The binder covers a patch of helices, strands and loops on a DUF952 domain-containing protein from sordariomyceta, where hydrophobic side chains lie among polar and charged ones. It is a 71-residue minibinder that meets this surface with its third and fourth helices.

Target sequence: MTSSHPPMPPYIYKILPSAPESPMPAALAASDLDRADGFIHTSTASVIPTTSRLFFSAAPALWILKLSTTALARDGARCLWEGPQGCVHVYAADAGLVSLGAANVVDVMRFVRREEEPWEEVFGKEDARAWLVDA

Starting binder sequence: MRERLREALARLDGALVEEFTDEQFDSLEAIVEEAEDDEEAITYLGYYFRRLDPPAPVFDPEDVLAYIRER

Predicted starting complex, target first:
Amino acid sequence: MTSSHPPMPPYIYKILPSAPESPMPAALAASDLDRADGFIHTSTASVIPTTSRLFFSAAPALWILKLSTTALARDGARCLWEGPQGCVHVYAADAGLVSLGAANVVDVMRFVRREEEPWEEVFGKEDARAWLVDA
Amino acid sequence: MRERLREALARLDGALVEEFTDEQFDSLEAIVEEAEDDEEAITYLGYYFRRLDPPAPVFDPEDVLAYIRER
Repeated sequence: MTSSHPPMPPYIYKILPSAPESPMPAALAASDLDRADGFIHTSTASVIPTTSRLFFSAAPALWILKLSTTALARDGARCLWEGPQGCVHVYAADAGLVSLGAANVVDVMRFVRREEEPWEEVFGKEDARAWLVDA
Repeated sequence: MRERLREALARLDGALVEEFTDEQFDSLEAIVEEAEDDEEAITYLGYYFRRLDPPAPVFDPEDVLAYIRER
């Protein structure tokens, strides 16, 4: 029996409610959630709109990190399908937490919502859909 | 469900729950109502409370959900 999960996509995404350091450093500060759990919480492109609606509805802006799963794997990180659909947990090769930064973040895009605009409408626009590569 | 959810949270930290906005309650209700099962609801409630700034781990997801389900 093969895995019930699809192959890992070339890109996975991290949602940040505040601007990351620019230019992209070697290592971004880890979130409290990631530190507590011992892995990086990421999402596939397809669940970014829902995740943003459920967990970031109050944020007027989000910064989405586009992460290369190939680059993560080169550094020994393990990307696993764990938790709800579209959640990818990224584990370090060794003890500790994966460092997200210039080696694995291939792009960052800022998204802004108007006061009554749900995040799903923002991410449904053509430029967002084109940037959020699902395959 | 807004009233039940507020009661569930107030049992654990009434002062903190008074600071929650309607938008935050909308999110919490969506998590509970849209979850595929109780395990997903508990997982997402946990993410929600731990992602707050500051985090609110006082709100135990299983306790909150059990209270909501009781009636």

All structures and binding changes here are computed predictions, unconfirmed by measurement. Each step makes one replacement in the incumbent, the best binder design so far, and only a predicted improvement is carried forward.

## Step 1: E34S

Is the E34S version a better binder than the starting design? No, it is predicted to be poorer. Binder E34, on helix 3, forms a salt bridge with target R53. Serine is short and uncharged, so losing that pairing is a likely cause, though the variant cannot be placed reliably on the target.

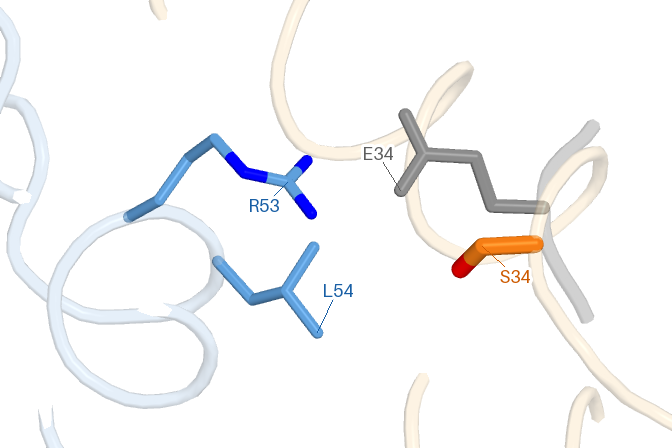
E34S beside target R53 and L54, with the old side chain gray, the new one orange and target residues blue. Only one of the repeated predictions is pictured each time, with dashes for its possible hydrogen bonds; the text counts only contacts that most of the models share.

## Step 2: R50Q

Would you expect R50Q to help the binder engage the target? No, it is expected to hinder engagement greatly. On helix 4, binder R50 rests against target L33 and forms a salt bridge with target D37. Neutral glutamine cannot supply that charge, a plausible explanation, although its own contacts remain uncertain.

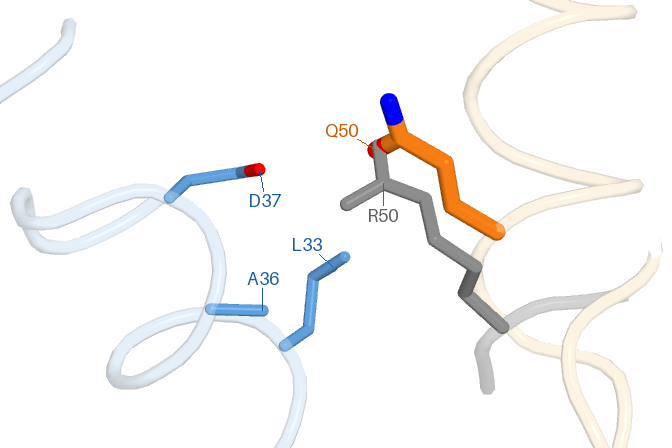
R50Q with target L33, A36 and D37.

## Step 3: Y47L

Can the Y47L variant out-bind the incumbent? Yes, the prediction says it can, and it becomes the incumbent. Binder Y47, on helix 4, lies against target H41 and F55. Leucine keeps the F55 contact and exchanges H41 for target L33. Its compact, nonpolar side chain may fit these hydrophobic neighbors better than a hydroxyl-bearing ring does.

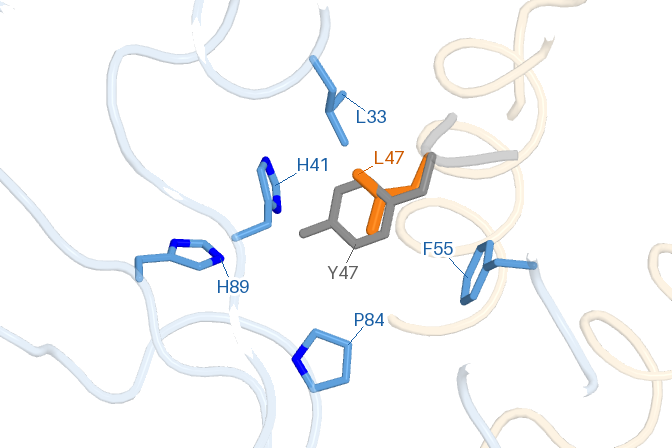
Y47L among target L33, H41, F55, P84 and H89.

## Step 4: E34M

Does E34M undermine what the incumbent already does well? Yes, it severely undermines predicted binding. Methionine is long but lacks the charge with which binder E34 pairs with target R53. No dependable bound arrangement emerges, but the result suggests that length alone is insufficient.

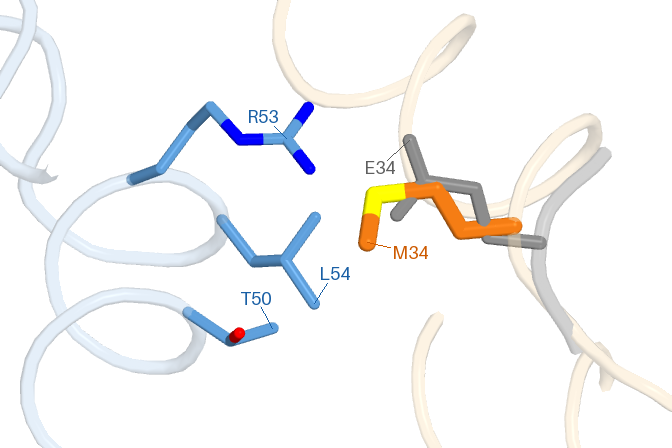
E34M near target T50, R53 and L54.

## Step 5: R51M

If the R51M variant were built, would it beat the incumbent? Most likely, according to the prediction, so the replacement is kept. In the incumbent, R51 on helix 4 only grazes target F55 and F56. Methionine settles against both and against target L33. A flexible, uncharged chain probably suits this oily cluster better than arginine, whose charge is costly to bury.

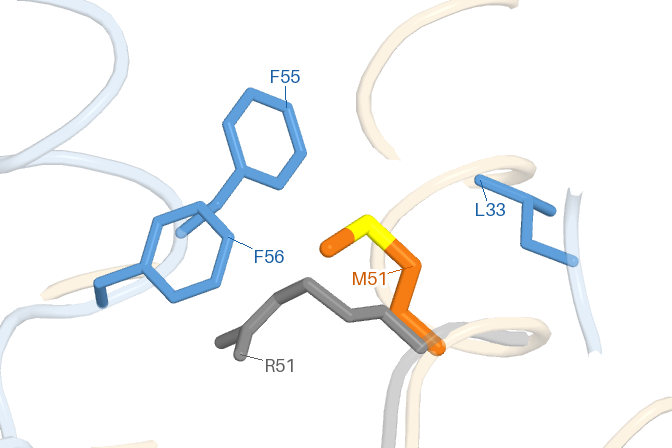
R51M with target L33, F55 and F56.

## Step 6: D53E

Does D53E make a better binder than the incumbent? No, the two are predicted to be on par, and D53 stays. Neither acidic residue makes a lasting target contact from this binder loop, so the extra length presumably has nothing to act on.

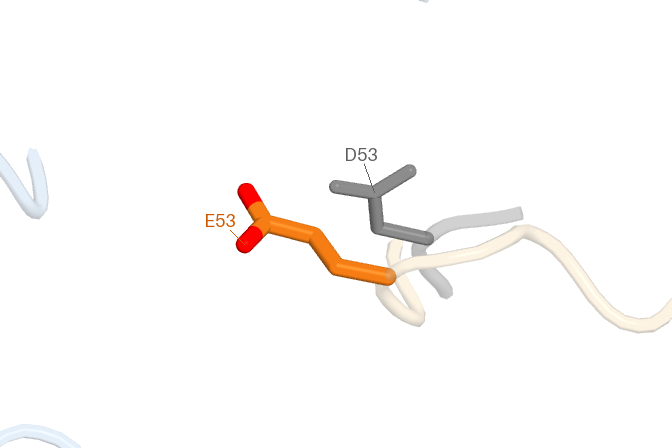
D53E, with no target residue close enough to draw.

## Step 7: T43Y

Would you expect T43Y to improve engagement? Yes, it is predicted to help, and it joins L47 and M51 in the incumbent. Binder T43, on helix 4, touches only target P84. Tyrosine lies against target G83, P84 and H89, and hydrogen-bonds to H89. Elsewhere, binder Y44 trades target L54 for C87, and binder S27 loses its hydrogen bond to target S57. The ring's broader packing and polar tip appear to outweigh the losses.

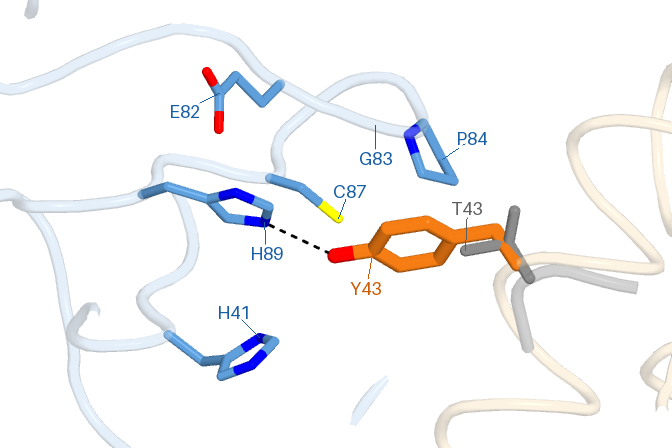
T43Y among target H41, E82, G83, P84, C87 and H89.

## Step 8: L47W

Can L47W out-bind the incumbent? No, it falls far short in the prediction. Tryptophan touches target L33 and F55 just as leucine does, so the contact partners do not explain the drop. Since leucine also outperforms tyrosine, large rings may fit poorly here.

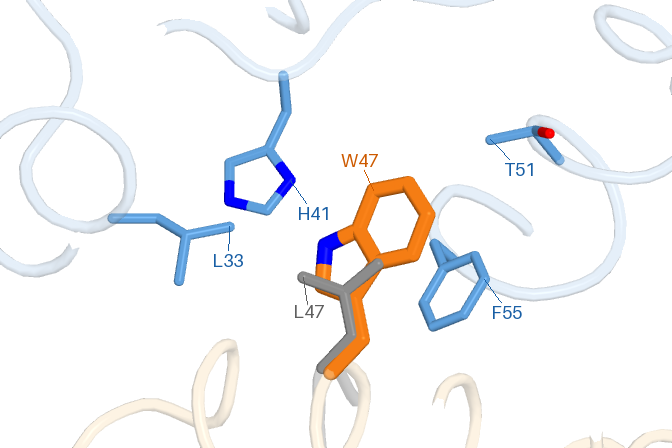
L47W with target L33, H41, T51 and F55.

## Step 9: G14P

Does G14P undermine the incumbent's hold on the target? No, predicted binding keeps pace, though the replacement is not adopted. Neither glycine nor proline has a steady target contact from this site on binder helix 2. Binder S27 regains its hydrogen bond to target S57, with no evident benefit.

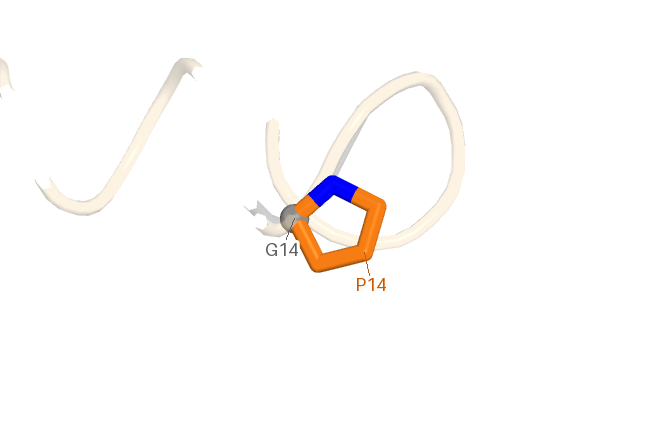
G14P, with no target residue near enough to show.

## Step 10: E40K

Would an E40K variant, once built, beat the incumbent? Probably not; it is predicted to fall far short. Both side chains touch target P84 from binder helix 4. Binder Y44 loses target C87, while binder S27 regains its bond to target S57. Reversing the charge may disturb local electrostatics or positioning, but the contacts give no clear cause.

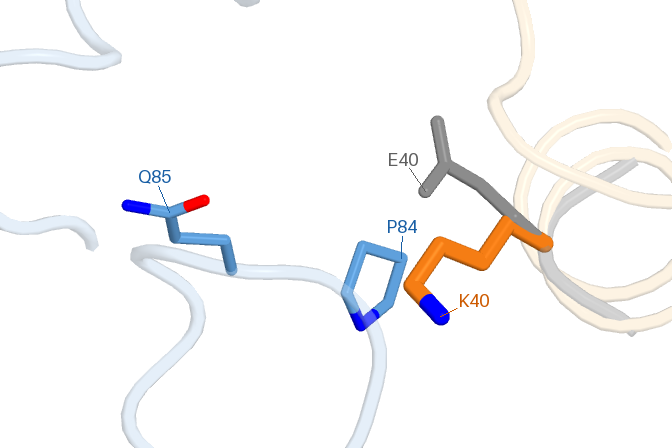
E40K beside target P84 and Q85.

## Step 11: E40M

Is the E40M version a better binder than the incumbent? No, it is computed to be much poorer. Contact with target P84 survives and binder S27 again bonds to target S57, but binder Y43 and Y44 lose their packing against target H89 and C87, respectively. With lysine also unfavorable, glutamate may help seat this part of the helix.

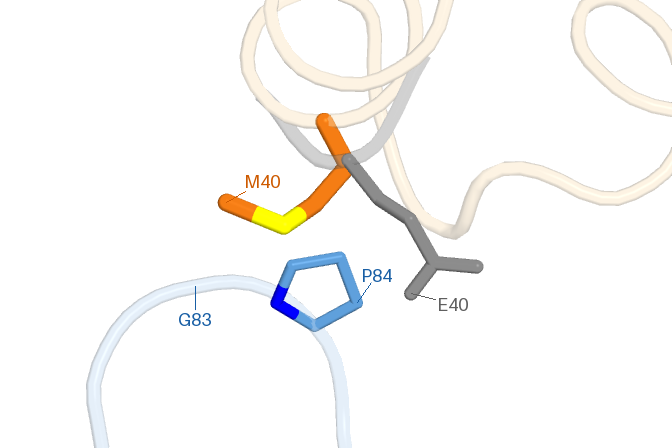
E40M beside target G83 and P84.

## Step 12: E34K

Should E34K help the binder engage the target? No, it is expected to be a major hindrance. The salt bridge to target R53 gives way to a glancing contact, and binder I31 loses touch with target F55. Lysine and arginine are both positive, so repulsion probably compounds the lost attraction.

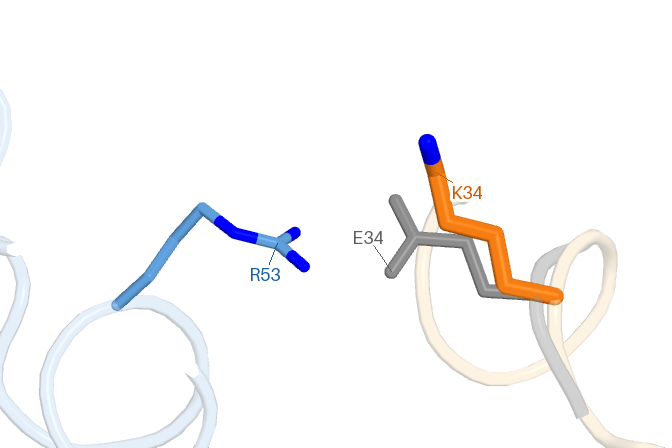
E34K next to target R53.

## Step 13: E34M

Can E34M out-bind the incumbent now that the binder carries M51 and Y43? No, it is again predicted to fall short, though less severely than in step 4. Methionine rests on target T50 and L54 instead of pairing with R53. Binder I31 loses target F55, and binder Y44 loses target C87. The new packing apparently cannot repay these losses.

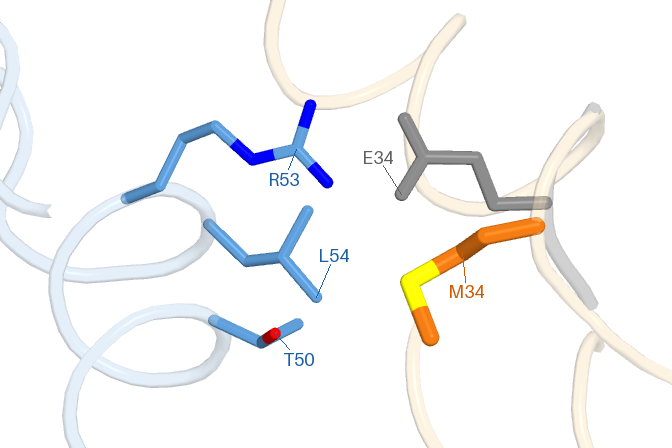
E34M with target T50, R53 and L54.

## Step 14: R50H

Does R50H undermine what the incumbent does well? Yes, modelled binding suffers greatly. Histidine preserves the contact with target L33 but not the salt bridge to target D37. It is shorter than arginine and mostly neutral, so this result, like R50Q, points to the importance of the charge pair.

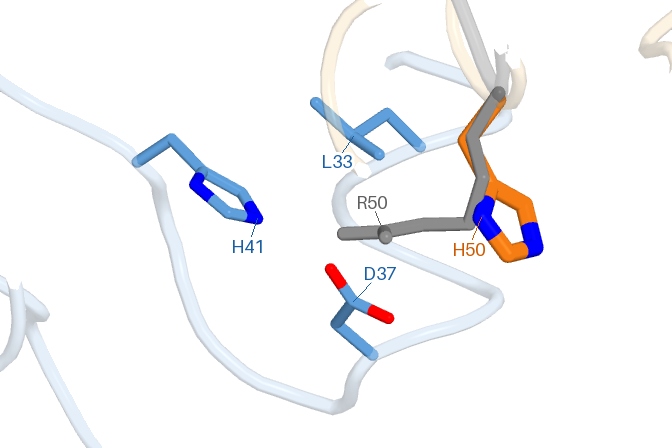
R50H near target L33, D37 and H41.

## Step 15: E23T

If built, would the E23T variant beat the incumbent? Probably not; they are predicted to be even, and E23 stays. On helix 3, binder E23 only brushes target S57 and A58. Threonine sits against S57, and binder S27 regains its hydrogen bond to that residue, suggesting that these contacts add little.

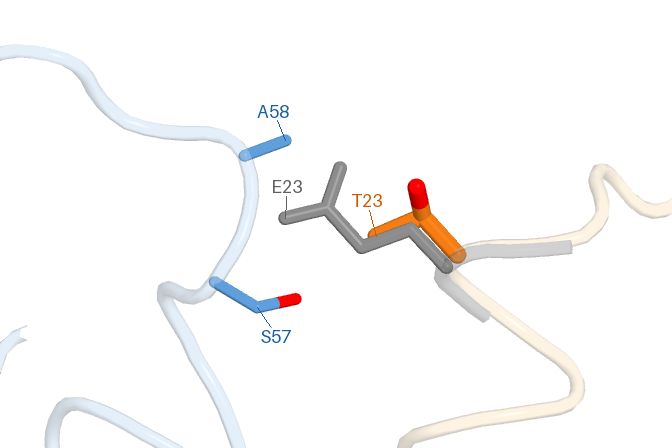
E23T beside target S57 and A58.

## Step 16: Y43L

Is the Y43L version better than the incumbent? No, its predicted binding is far poorer. Leucine still touches target G83 and P84 but neither packs against target H89 nor hydrogen-bonds to it. Binder I31 also loses target F55, and binder Y44 loses target C87. Tyrosine's reach and hydroxyl both plausibly matter, though this replacement cannot separate them.

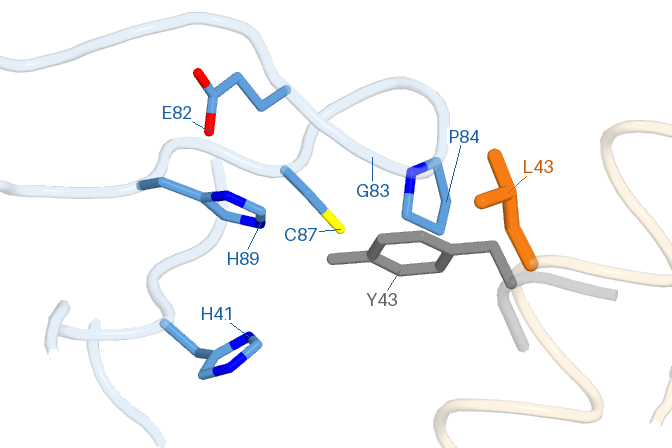
Y43L among target H41, E82, G83, P84, C87 and H89.

## Step 17: L47G

Would you expect L47G to aid engagement? No, it is predicted to hinder it badly. Glycine gives up target L33 and scarcely meets target F55. Binder Y44 loses target C87, although binder S27 regains its bond to target S57. Removing the side chain probably leaves a hydrophobic gap and may loosen the helix.

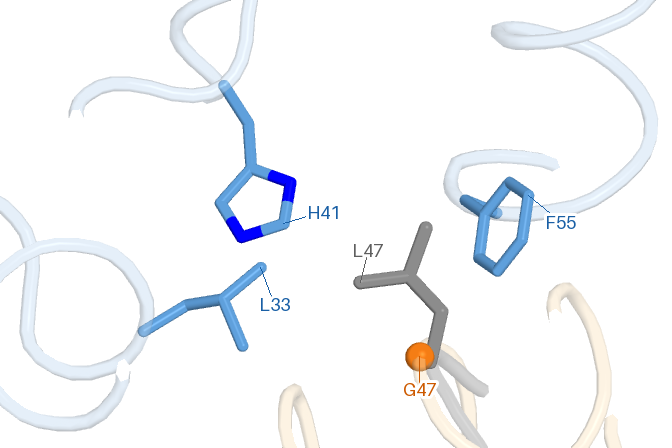
L47G with target L33, H41 and F55.

## Step 18: E34Y

Can the E34Y variant out-bind the incumbent? No, its computed binding falls far short. Tyrosine lies against target T50 and L54, abandoning the salt bridge to R53. Binder Y44 shifts from target C87 to L54, and binder Y43 loses its packing against target H89. Once more, added packing seems a poor substitute for a matched charge.

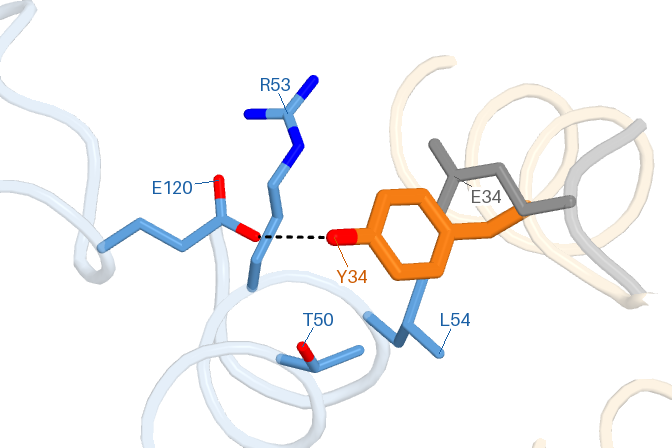
E34Y near target T50, R53, L54 and E120.

## The resulting design

The best design overall carries Y47L, R51M and T43Y. It is predicted to bind far better than the start, and its interface is modelled with confidence.

Final binder sequence: MRERLREALARLDGALVEEFTDEQFDSLEAIVEEAEDDEEAIYYLGLYFRMLDPPAPVFDPEDVLAYIRER

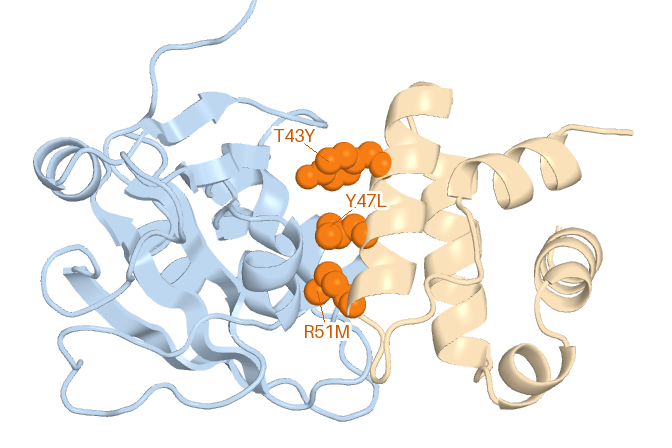
The whole final complex, with the target pale blue, the binder pale orange and side chains that differ from the start as orange spheres.

## What this target wants

The predictions favor medium-sized, nonpolar side chains against target L33, F55 and F56: leucine at binder position 47 and methionine at 51. Binder I31, Y44 and Y48 also cover target F55, though no step tests them. Tyrosine is favored at binder position 43, where it lies along target G83 and P84 and hydrogen-bonds to target H89.

They also favor two salt bridges, binder E34 to target R53 and binder R50 to target D37, and keeping binder E40, for less clear reasons. Binder positions 14, 23 and 53 each tolerate the one replacement tried. On these predictions, avoid removing or reversing the charges at binder positions 34, 40 and 50, placing a large ring or glycine at 47, or shortening the side chain at 43.